Designing a Nanobody Against a Hemerythrin-Like Protein

The target is a hemerythrin-like domain-containing protein from Sphingomonadaceae.

Target sequence: MMMDLRRDHDGLRRIMHDFALMMHSGQLKDMPDVGRRRIAFSQGFREHMAREDAMVQTLRKRPLLPEASQALREHGRAIVALFLRYSDHIKIWTPAQIEADWAGYRAAVLELQEGLRDRMAWEERHLHPLLMPKDRIAA

Starting nanobody, numbered sequentially along the chain: EVQLVESGGGLVQAGGSLRLSCAASGSISNLFRMGWYRQAPGKQRVVVASILGSGIAFYSNSVKGRFTISRDNAKNTVYLQMNSLKPEDTAVYYCWLERISGEQYWGQGTQVTVSS

The predicted pose of the binder on its target:
Amino acid sequence: MMMDLRRDHDGLRRIMHDFALMMHSGQLKDMPDVGRRRIAFSQGFREHMAREDAMVQTLRKRPLLPEASQALREHGRAIVALFLRYSDHIKIWTPAQIEADWAGYRAAVLELQEGLRDRMAWEERHLHPLLMPKDRIAA
Amino acid sequence: EVQLVESGGGLVQAGGSLRLSCAASGSISNLFRMGWYRQAPGKQRVVVASILGSGIAFYSNSVKGRFTISRDNAKNTVYLQMNSLKPEDTAVYYCWLERISGEQYWGQGTQVTVSS
Repeated sequence: MMMDLRRDHDGLRRIMHDFALMMHSGQLKDMPDVGRRRIAFSQGFREHMAREDAMVQTLRKRPLLPEASQALREHGRAIVALFLRYSDHIKIWTPAQIEADWAGYRAAVLELQEGLRDRMAWEERHLHPLLMPKDRIAA
Repeated sequence: EVQLVESGGGLVQAGGSLRLSCAASGSISNLFRMGWYRQAPGKQRVVVASILGSGIAFYSNSVKGRFTISRDNAKNTVYLQMNSLKPEDTAVYYCWLERISGEQYWGQGTQVTVSS
């Protein structure tokens, strides 16, 4: 059964979109919902990264064209940077900090989401075509 | 249900090198990452390095350029090559594993002592 990396991205985009809508209209009474949404996103993020990384691991086992090798190096650098940004965001924004500075948290979330969307778009254009079974092997 | 067994710690002079190993066994399906944390006396346990199955590696700023993490997927073993050791690297080093679920497992730790 084939895994759908684009389906993962669409799911993550939906979670981010719904979260952003909640935050624009939300109030402090929404804190338990914030927690649940953070957990749901973190789980989906790990599941997607693990699936994608397994496909990268498989791809690295074969000789690659220079363009493909460059895309994998770019992916590696970008994943490290993204993971560090995400980890820092979670560390800074404890429940107490979110309660103390709701507007700051909202701004930080929206900025992080912009980076995540850019990362997903790059992967869809440059990485995922390399990871999928392709006609060039069969043709 | 996961067992992590560290080896390779010890006493070394500043500027020296050590290589840590950690073998994982038991119920090791659905791994996300493996890595190393350390705890200096009187301090919190902090990340040193971690690595994905594909070889993408993460390092704390304090060890970048000096330490190299690697992984043998066939043996479920993670290694930490520690070069240019400093007295501030003195700590108990813990092997660490995280599942996709976020569940974490820890080894018993191995002492690294760097003398001046």

All structures and changes in binding described here are computed predictions, and none has been measured.

Mutant 1. The starting nanobody is the first reference, the design to beat. Its CDR2 residue Ile56 rests against the target's Gly76. What happens on swapping isoleucine 56 to valine? Result: Predicted affinity decreases sharply, and the mutant cannot be placed reliably on the target. Glycine has no side chain to meet a partner halfway, so valine, one carbon shorter than isoleucine, may fall short of the helix.

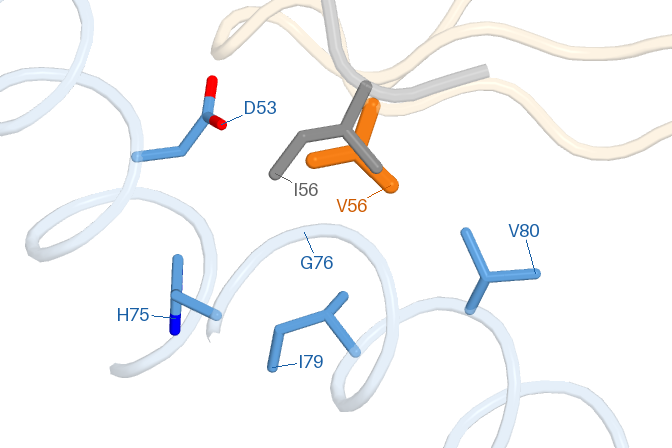
Isoleucine 56 to valine, laid onto the reference pose near target Gly76, Ile79 and Val80, with the old side chain gray, the new one orange and target residues blue. Throughout, dashed lines are the polar contacts of just the one model drawn; the description keeps to bonds found in a majority of the models.

Mutant 2. In CDR1, Phe32 lies against the target's Arg46, Met49 and Ala50. How does phenylalanine 32 to methionine fare? Result: The modelled interaction gets much weaker, with no dependable binding geometry. Methionine is also hydrophobic, but its flexible chain probably cannot replace a broad, rigid ring spanning three residues.

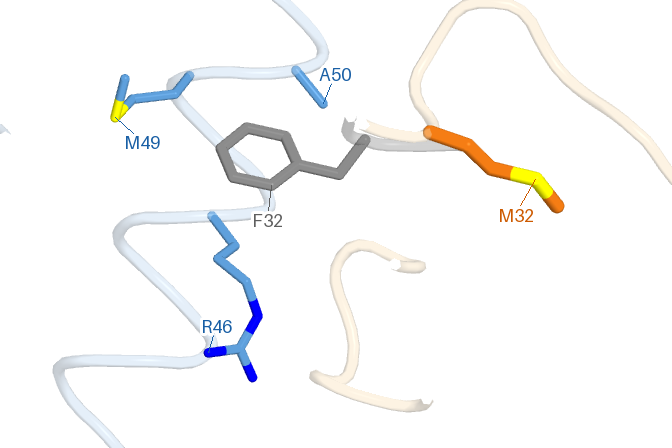
Phenylalanine 32 to methionine, overlaid on the reference beside target Arg46, Met49 and Ala50.

Mutant 3. The backbone of Gly53, in CDR2, forms a hydrogen bond with the target's Asp53. What does glycine 53 to serine do? Result: The mutant is predicted to bind far worse, and its position is uncertain. Any side chain here may crowd the aspartate or disfavor a loop shape that glycine adopts easily.

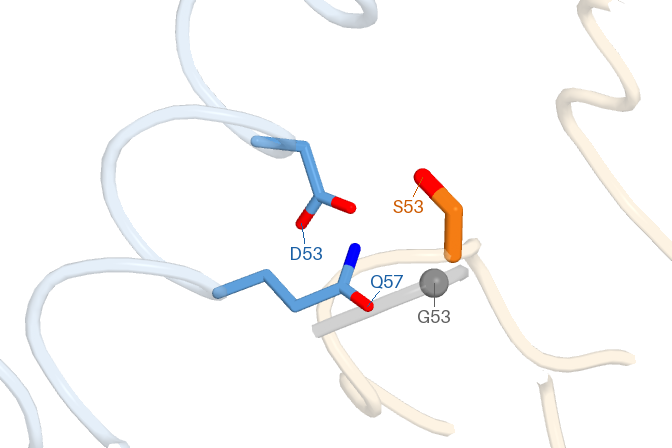
Glycine 53 to serine, overlaid on the reference near target Asp53 and Gln57.

Mutant 4. Gly102, in CDR3, only grazes the target's Arg46. What is the effect of glycine 102 to arginine? Result: A large decrease in predicted affinity follows, and no convincing complex emerges. So faint a contact explains little, but the loop may need glycine's small size or backbone freedom.

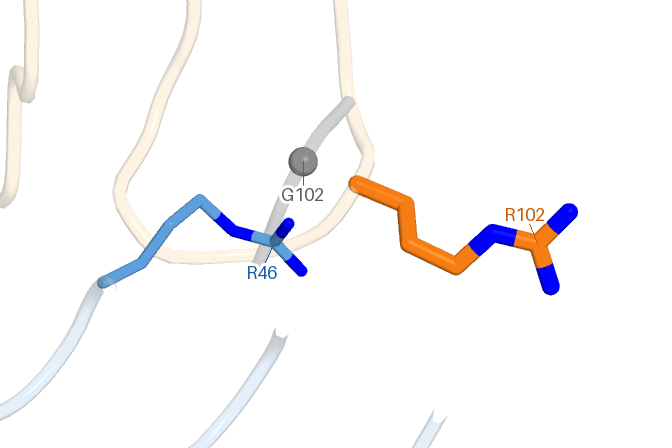
Glycine 102 to arginine, overlaid on the reference next to target Arg46.

Mutant 5. The CDR2 residue Leu52 presses against the target's Asp53. Does leucine 52 to arginine help or hurt? Result: Modelled binding is much weaker, leaving no trustworthy arrangement of the two proteins. Arginine could in principle pair with aspartate, but leucine's compact, nonpolar shape seems to matter more than that opportunity.

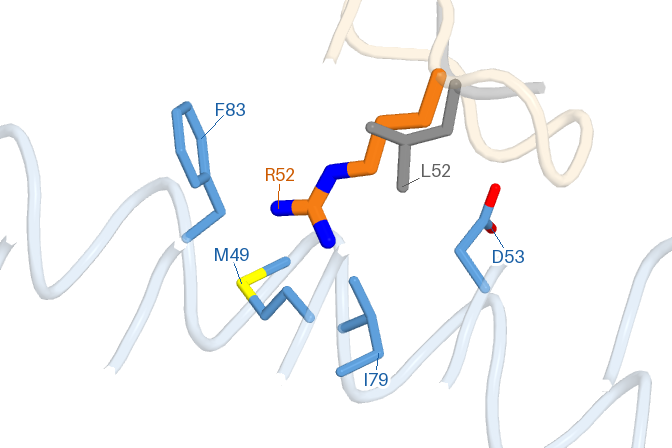
Leucine 52 to arginine, overlaid on the reference among target Met49, Asp53, Ile79 and Phe83.

Mutant 6. Ser54, in CDR2, makes both backbone and side-chain hydrogen bonds to the target's Asp53, and touches its Val56 and Gln57. What comes of serine 54 to isoleucine? Result: Predicted affinity decreases steeply, and the docking becomes unreliable. Isoleucine has no hydroxyl to offer the aspartate, and probably puts nonpolar bulk against a charge that needs a polar partner.

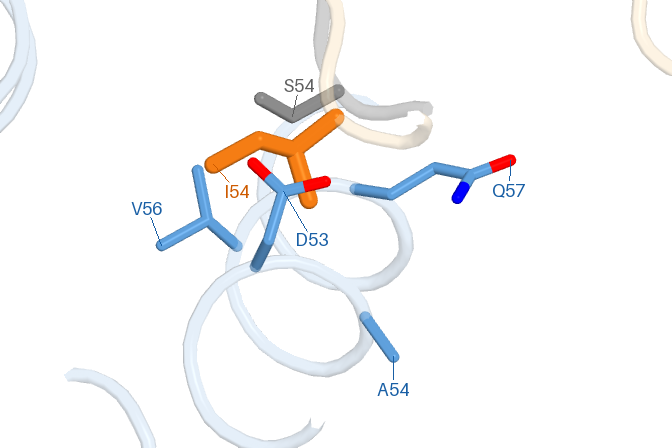
Serine 54 to isoleucine, overlaid on the reference by target Asp53, Val56 and Gln57.

Mutant 7. In CDR3, Ile100 hydrogen-bonds through its backbone to the target's Arg46 and sits against Arg46, Glu47 and Ala50. How does isoleucine 100 to valine compare? Result: The modelled interaction gets stronger, and this mutant becomes the reference. Val100 keeps the hydrogen bond and the packing with Arg46 and Glu47, but no longer reaches Ala50. A lost contact does not by itself explain a gain; perhaps the shorter branched side chain lets the loop settle more comfortably against the helix.

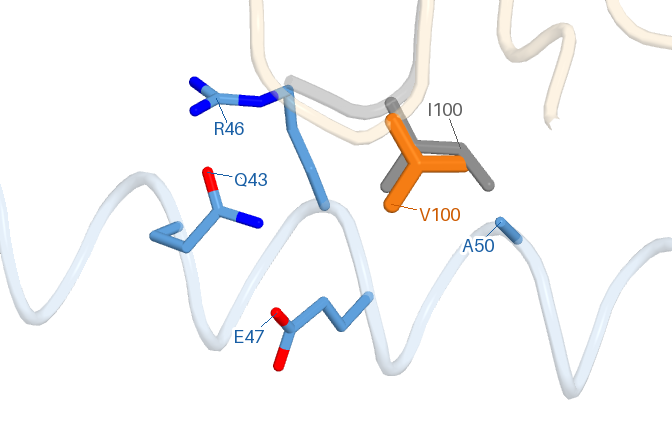
Isoleucine 100 to valine, with target Gln43, Arg46, Glu47 and Ala50.

Mutant 8. Phe58, in CDR2, leans on the target's Val80 and Phe83. What happens with phenylalanine 58 to isoleucine? Result: Predicted affinity increases, so the reference now carries both Val100 and Ile58. The isoleucine retains both contacts and adds the target's Leu84. A branched aliphatic side chain likely nests among these three hydrophobic residues better than a flat ring. Other contacts shift too: the nanobody's Phe32 now reaches Phe83 and its Ile56 reaches Ile79, while Val100 keeps its hydrogen bond but packs only against Glu47.

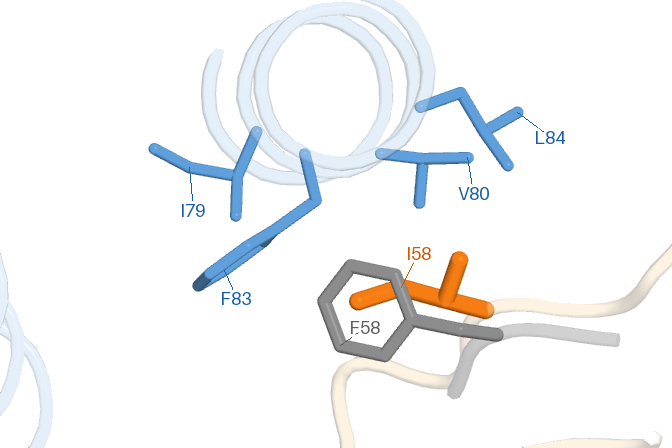
Phenylalanine 58 to isoleucine, with target Ile79, Val80, Phe83 and Leu84.

Mutant 9. In this reference, the nanobody's Gly102 lightly brushes the target's Gln43 and Arg46. What does glycine 102 to histidine bring? Result: The design is predicted to bind much worse and has no well-defined placement. Histidine is shorter than arginine and mostly uncharged, which suggests that positive charge alone is not the problem at this position.

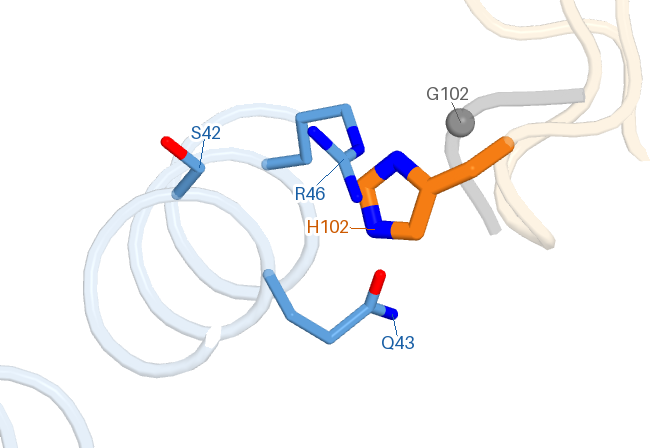
Glycine 102 to histidine, overlaid on the reference near target Ser42, Gln43 and Arg46.

Mutant 10. The nanobody's Val100 bonds to the target's Arg46 through its backbone and rests on Glu47. With Ile58 in place, what is the effect of valine 100 to isoleucine, the starting residue? Result: The modelled interaction gets far weaker, and the complex is no longer predicted with confidence. This mutant is simply the starting nanobody plus Ile58, so the benefit of Ile58 appears to depend on Val100. The adjusted fit may leave no room for the extra carbon.

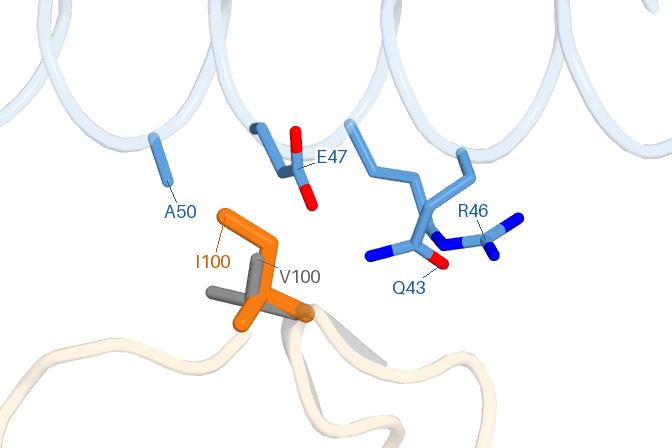
Valine 100 to isoleucine, overlaid on the reference by target Arg46, Glu47 and Ala50.

Mutant 11. The nanobody's Leu52 still lies against the target's Asp53. How does leucine 52 to glycine turn out? Result: Predicted affinity decreases greatly, without a credible binding mode. Removing the side chain probably leaves a gap at the interface and loosens the loop that carries the hydrogen bonds to Asp53.

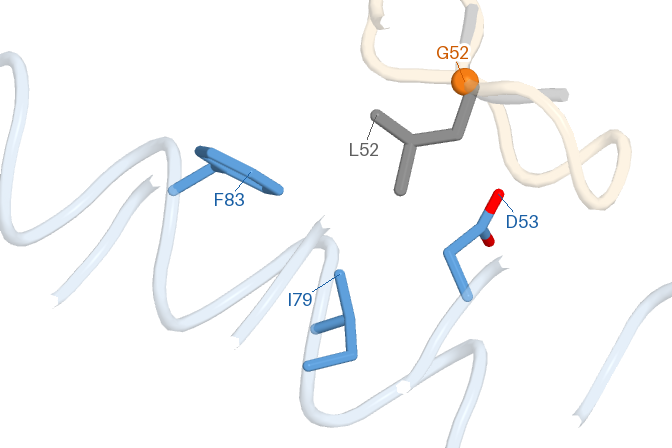
Leucine 52 to glycine, overlaid on the reference near target Asp53, Ile79 and Phe83.

Mutant 12. Taking the same nanobody residue and its contact with the target's Asp53, what about leucine 52 to tyrosine? Result: This mutant is predicted to bind far worse, with its orientation left in doubt. Arginine and tyrosine are larger and more polar than leucine, while glycine fills no space, so the site seems to call for a medium-sized nonpolar side chain.

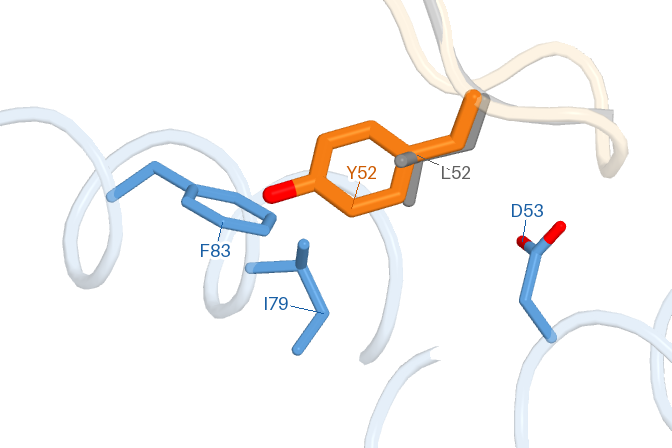
Leucine 52 to tyrosine, overlaid on the reference near target Asp53, Ile79 and Phe83.

Mutant 13. The nanobody's Gly102 sits just within reach of the target's Gln43 and Arg46. What follows from glycine 102 to glutamate? Result: Modelled binding gets much weaker, and no reliable complex forms in the prediction. A salt bridge to Arg46 looks plausible on paper, but apparently cannot offset the cost of giving up glycine.

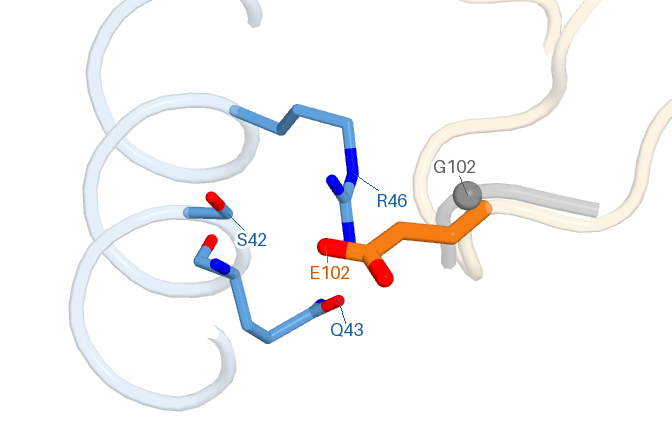
Glycine 102 to glutamate, overlaid on the reference near target Ser42, Gln43 and Arg46.

Mutant 14. The nanobody's Phe32 now covers the target's Arg46, Met49, Ala50 and Phe83. What does phenylalanine 32 to glutamate do? Result: There is a steep decrease in predicted affinity, and the mutant's placement is unresolved. Despite the nearby arginine, glutamate would likely bury a charge on a mostly nonpolar patch. Like methionine, it also lacks the ring that seems to suit this surface.

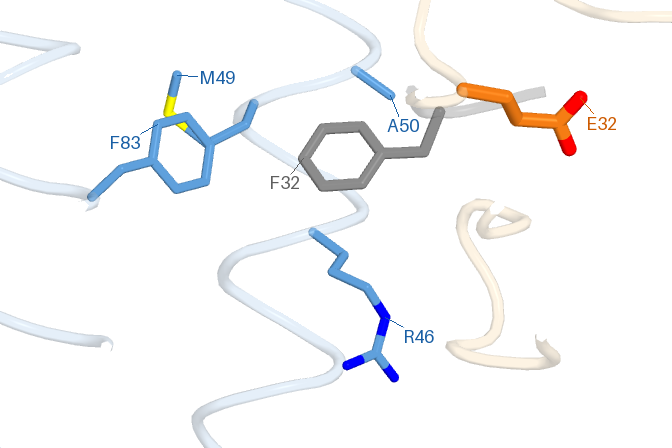
Phenylalanine 32 to glutamate, overlaid on the reference among target Arg46, Met49, Ala50 and Phe83.

Mutant 15. The side chain of the nanobody's Val100 touches the target's Glu47, while its backbone bonds to Arg46. How does valine 100 to lysine fare? Result: The modelled interaction gets much weaker, and the docked position cannot be trusted. Lysine might pair with Glu47, but it would also bring a positive charge near Arg46. Since isoleucine also falls behind valine, excess length is the simpler explanation.

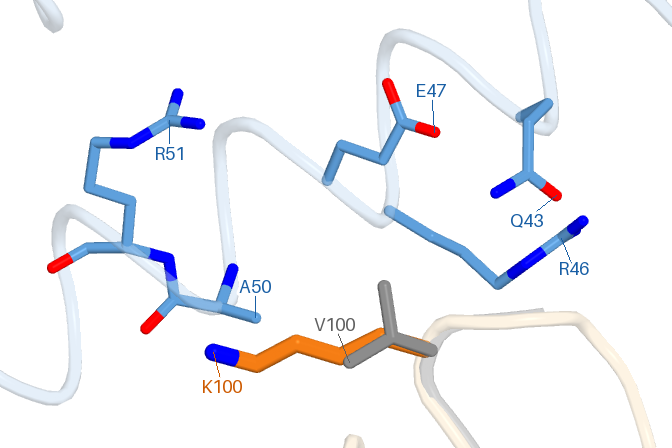
Valine 100 to lysine, overlaid on the reference near target Arg46, Glu47, Ala50 and Arg51.

Mutant 16. The nanobody's Ile58 nestles against the target's Val80, Phe83 and Leu84. What happens with isoleucine 58 to arginine? Result: The mutant is predicted to bind far worse, with no clear seat on the target. None of those three side chains can satisfy a charge, so arginine probably sacrifices close hydrophobic packing for little in return.

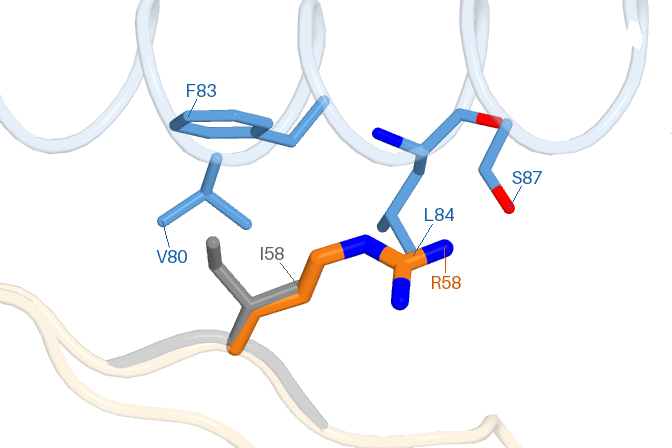
Isoleucine 58 to arginine, overlaid on the reference by target Val80, Phe83 and Leu84.

Mutant 17. The nanobody's Gly53 keeps its backbone hydrogen bond to the target's Asp53. What is the effect of glycine 53 to glutamate? Result: Predicted affinity decreases sharply, and the model offers no firm picture of the complex. Repulsion between two acids may contribute, but small, neutral serine also fares badly, pointing to a need for glycine itself.

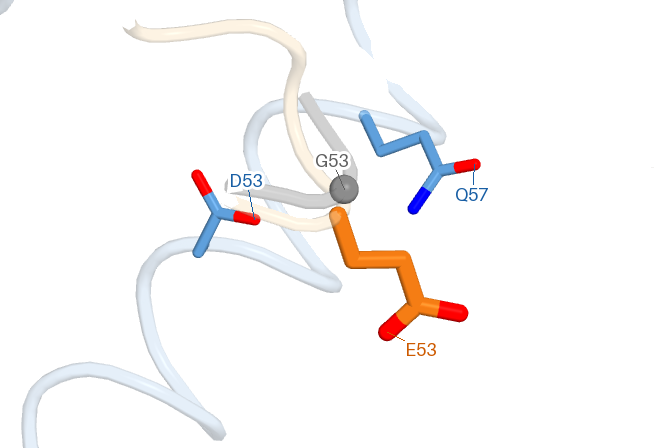
Glycine 53 to glutamate, overlaid on the reference near target Asp53 and Gln57.

Mutant 18. The nanobody's Gly102 has only its glancing contacts with the target's Gln43 and Arg46. How does glycine 102 to aspartate compare? Result: Modelled binding is far weaker, again without a dependable geometry. Positive, negative and largely neutral replacements all lose here. The contacts do not account for this, and the likeliest reading is that glycine permits the CDR3 shape that presents its neighbors to Arg46.

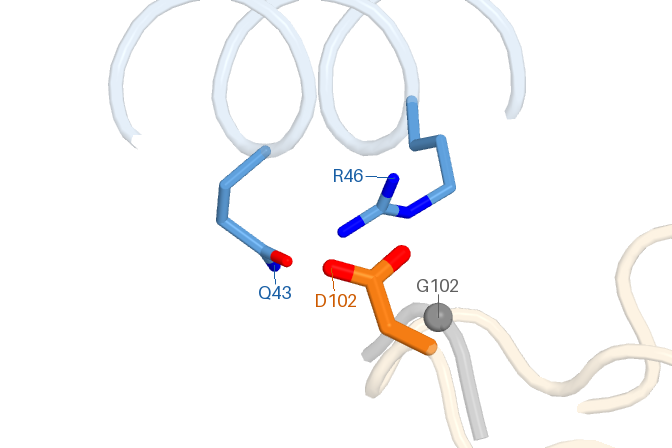
Glycine 102 to aspartate, overlaid on the reference near target Gln43 and Arg46.

The best design overall is mutant 8, which combines isoleucine 100 to valine with phenylalanine 58 to isoleucine. It is predicted to bind far better than the starting nanobody, although confidence in its modelled interface is only moderate.

Final sequence: EVQLVESGGGLVQAGGSLRLSCAASGSISNLFRMGWYRQAPGKQRVVVASILGSGIAIYSNSVKGRFTISRDNAKNTVYLQMNSLKPEDTAVYYCWLERVSGEQYWGQGTQVTVSS

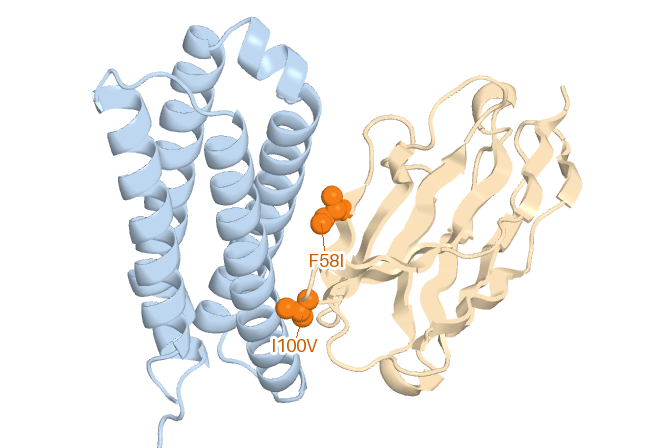
The whole final complex, with the target pale blue, the nanobody pale orange and the side chains that differ from the start shown as orange spheres.

What does this target want from a binder? The predictions favor a close fit to its helices, held by hydrogen bonds at two charged residues. The target's Asp53 is met by the backbone of the nanobody's Gly53 and by the small, polar Ser54, with the medium-sized, nonpolar Leu52 packed alongside. The target's Arg46 bonds to the backbones of the nanobody's Val100 and Ser101, where a short branched side chain is preferred at 100 and glycine at nearby 102. The framework residue Asn73 adds a hydrogen bond to the target's Gln57, though neither it nor Ser101 is tested by a swap.

For packing, the predictions favor an aromatic ring at nanobody position 32, over the target's Arg46, Met49, Ala50 and Phe83. They favor isoleucine at 56, reaching the target's Gly76 and Ile79, and isoleucine at 58, against its Val80, Phe83 and Leu84, provided Val100 accompanies it. They disfavor replacing the nanobody's Gly53 or Gly102, losing the hydroxyl at 54, shortening the side chain at 56 or lengthening the one at 100. They also disfavor trading a hydrophobic contact for a charge, even when an opposite charge on the target lies close by.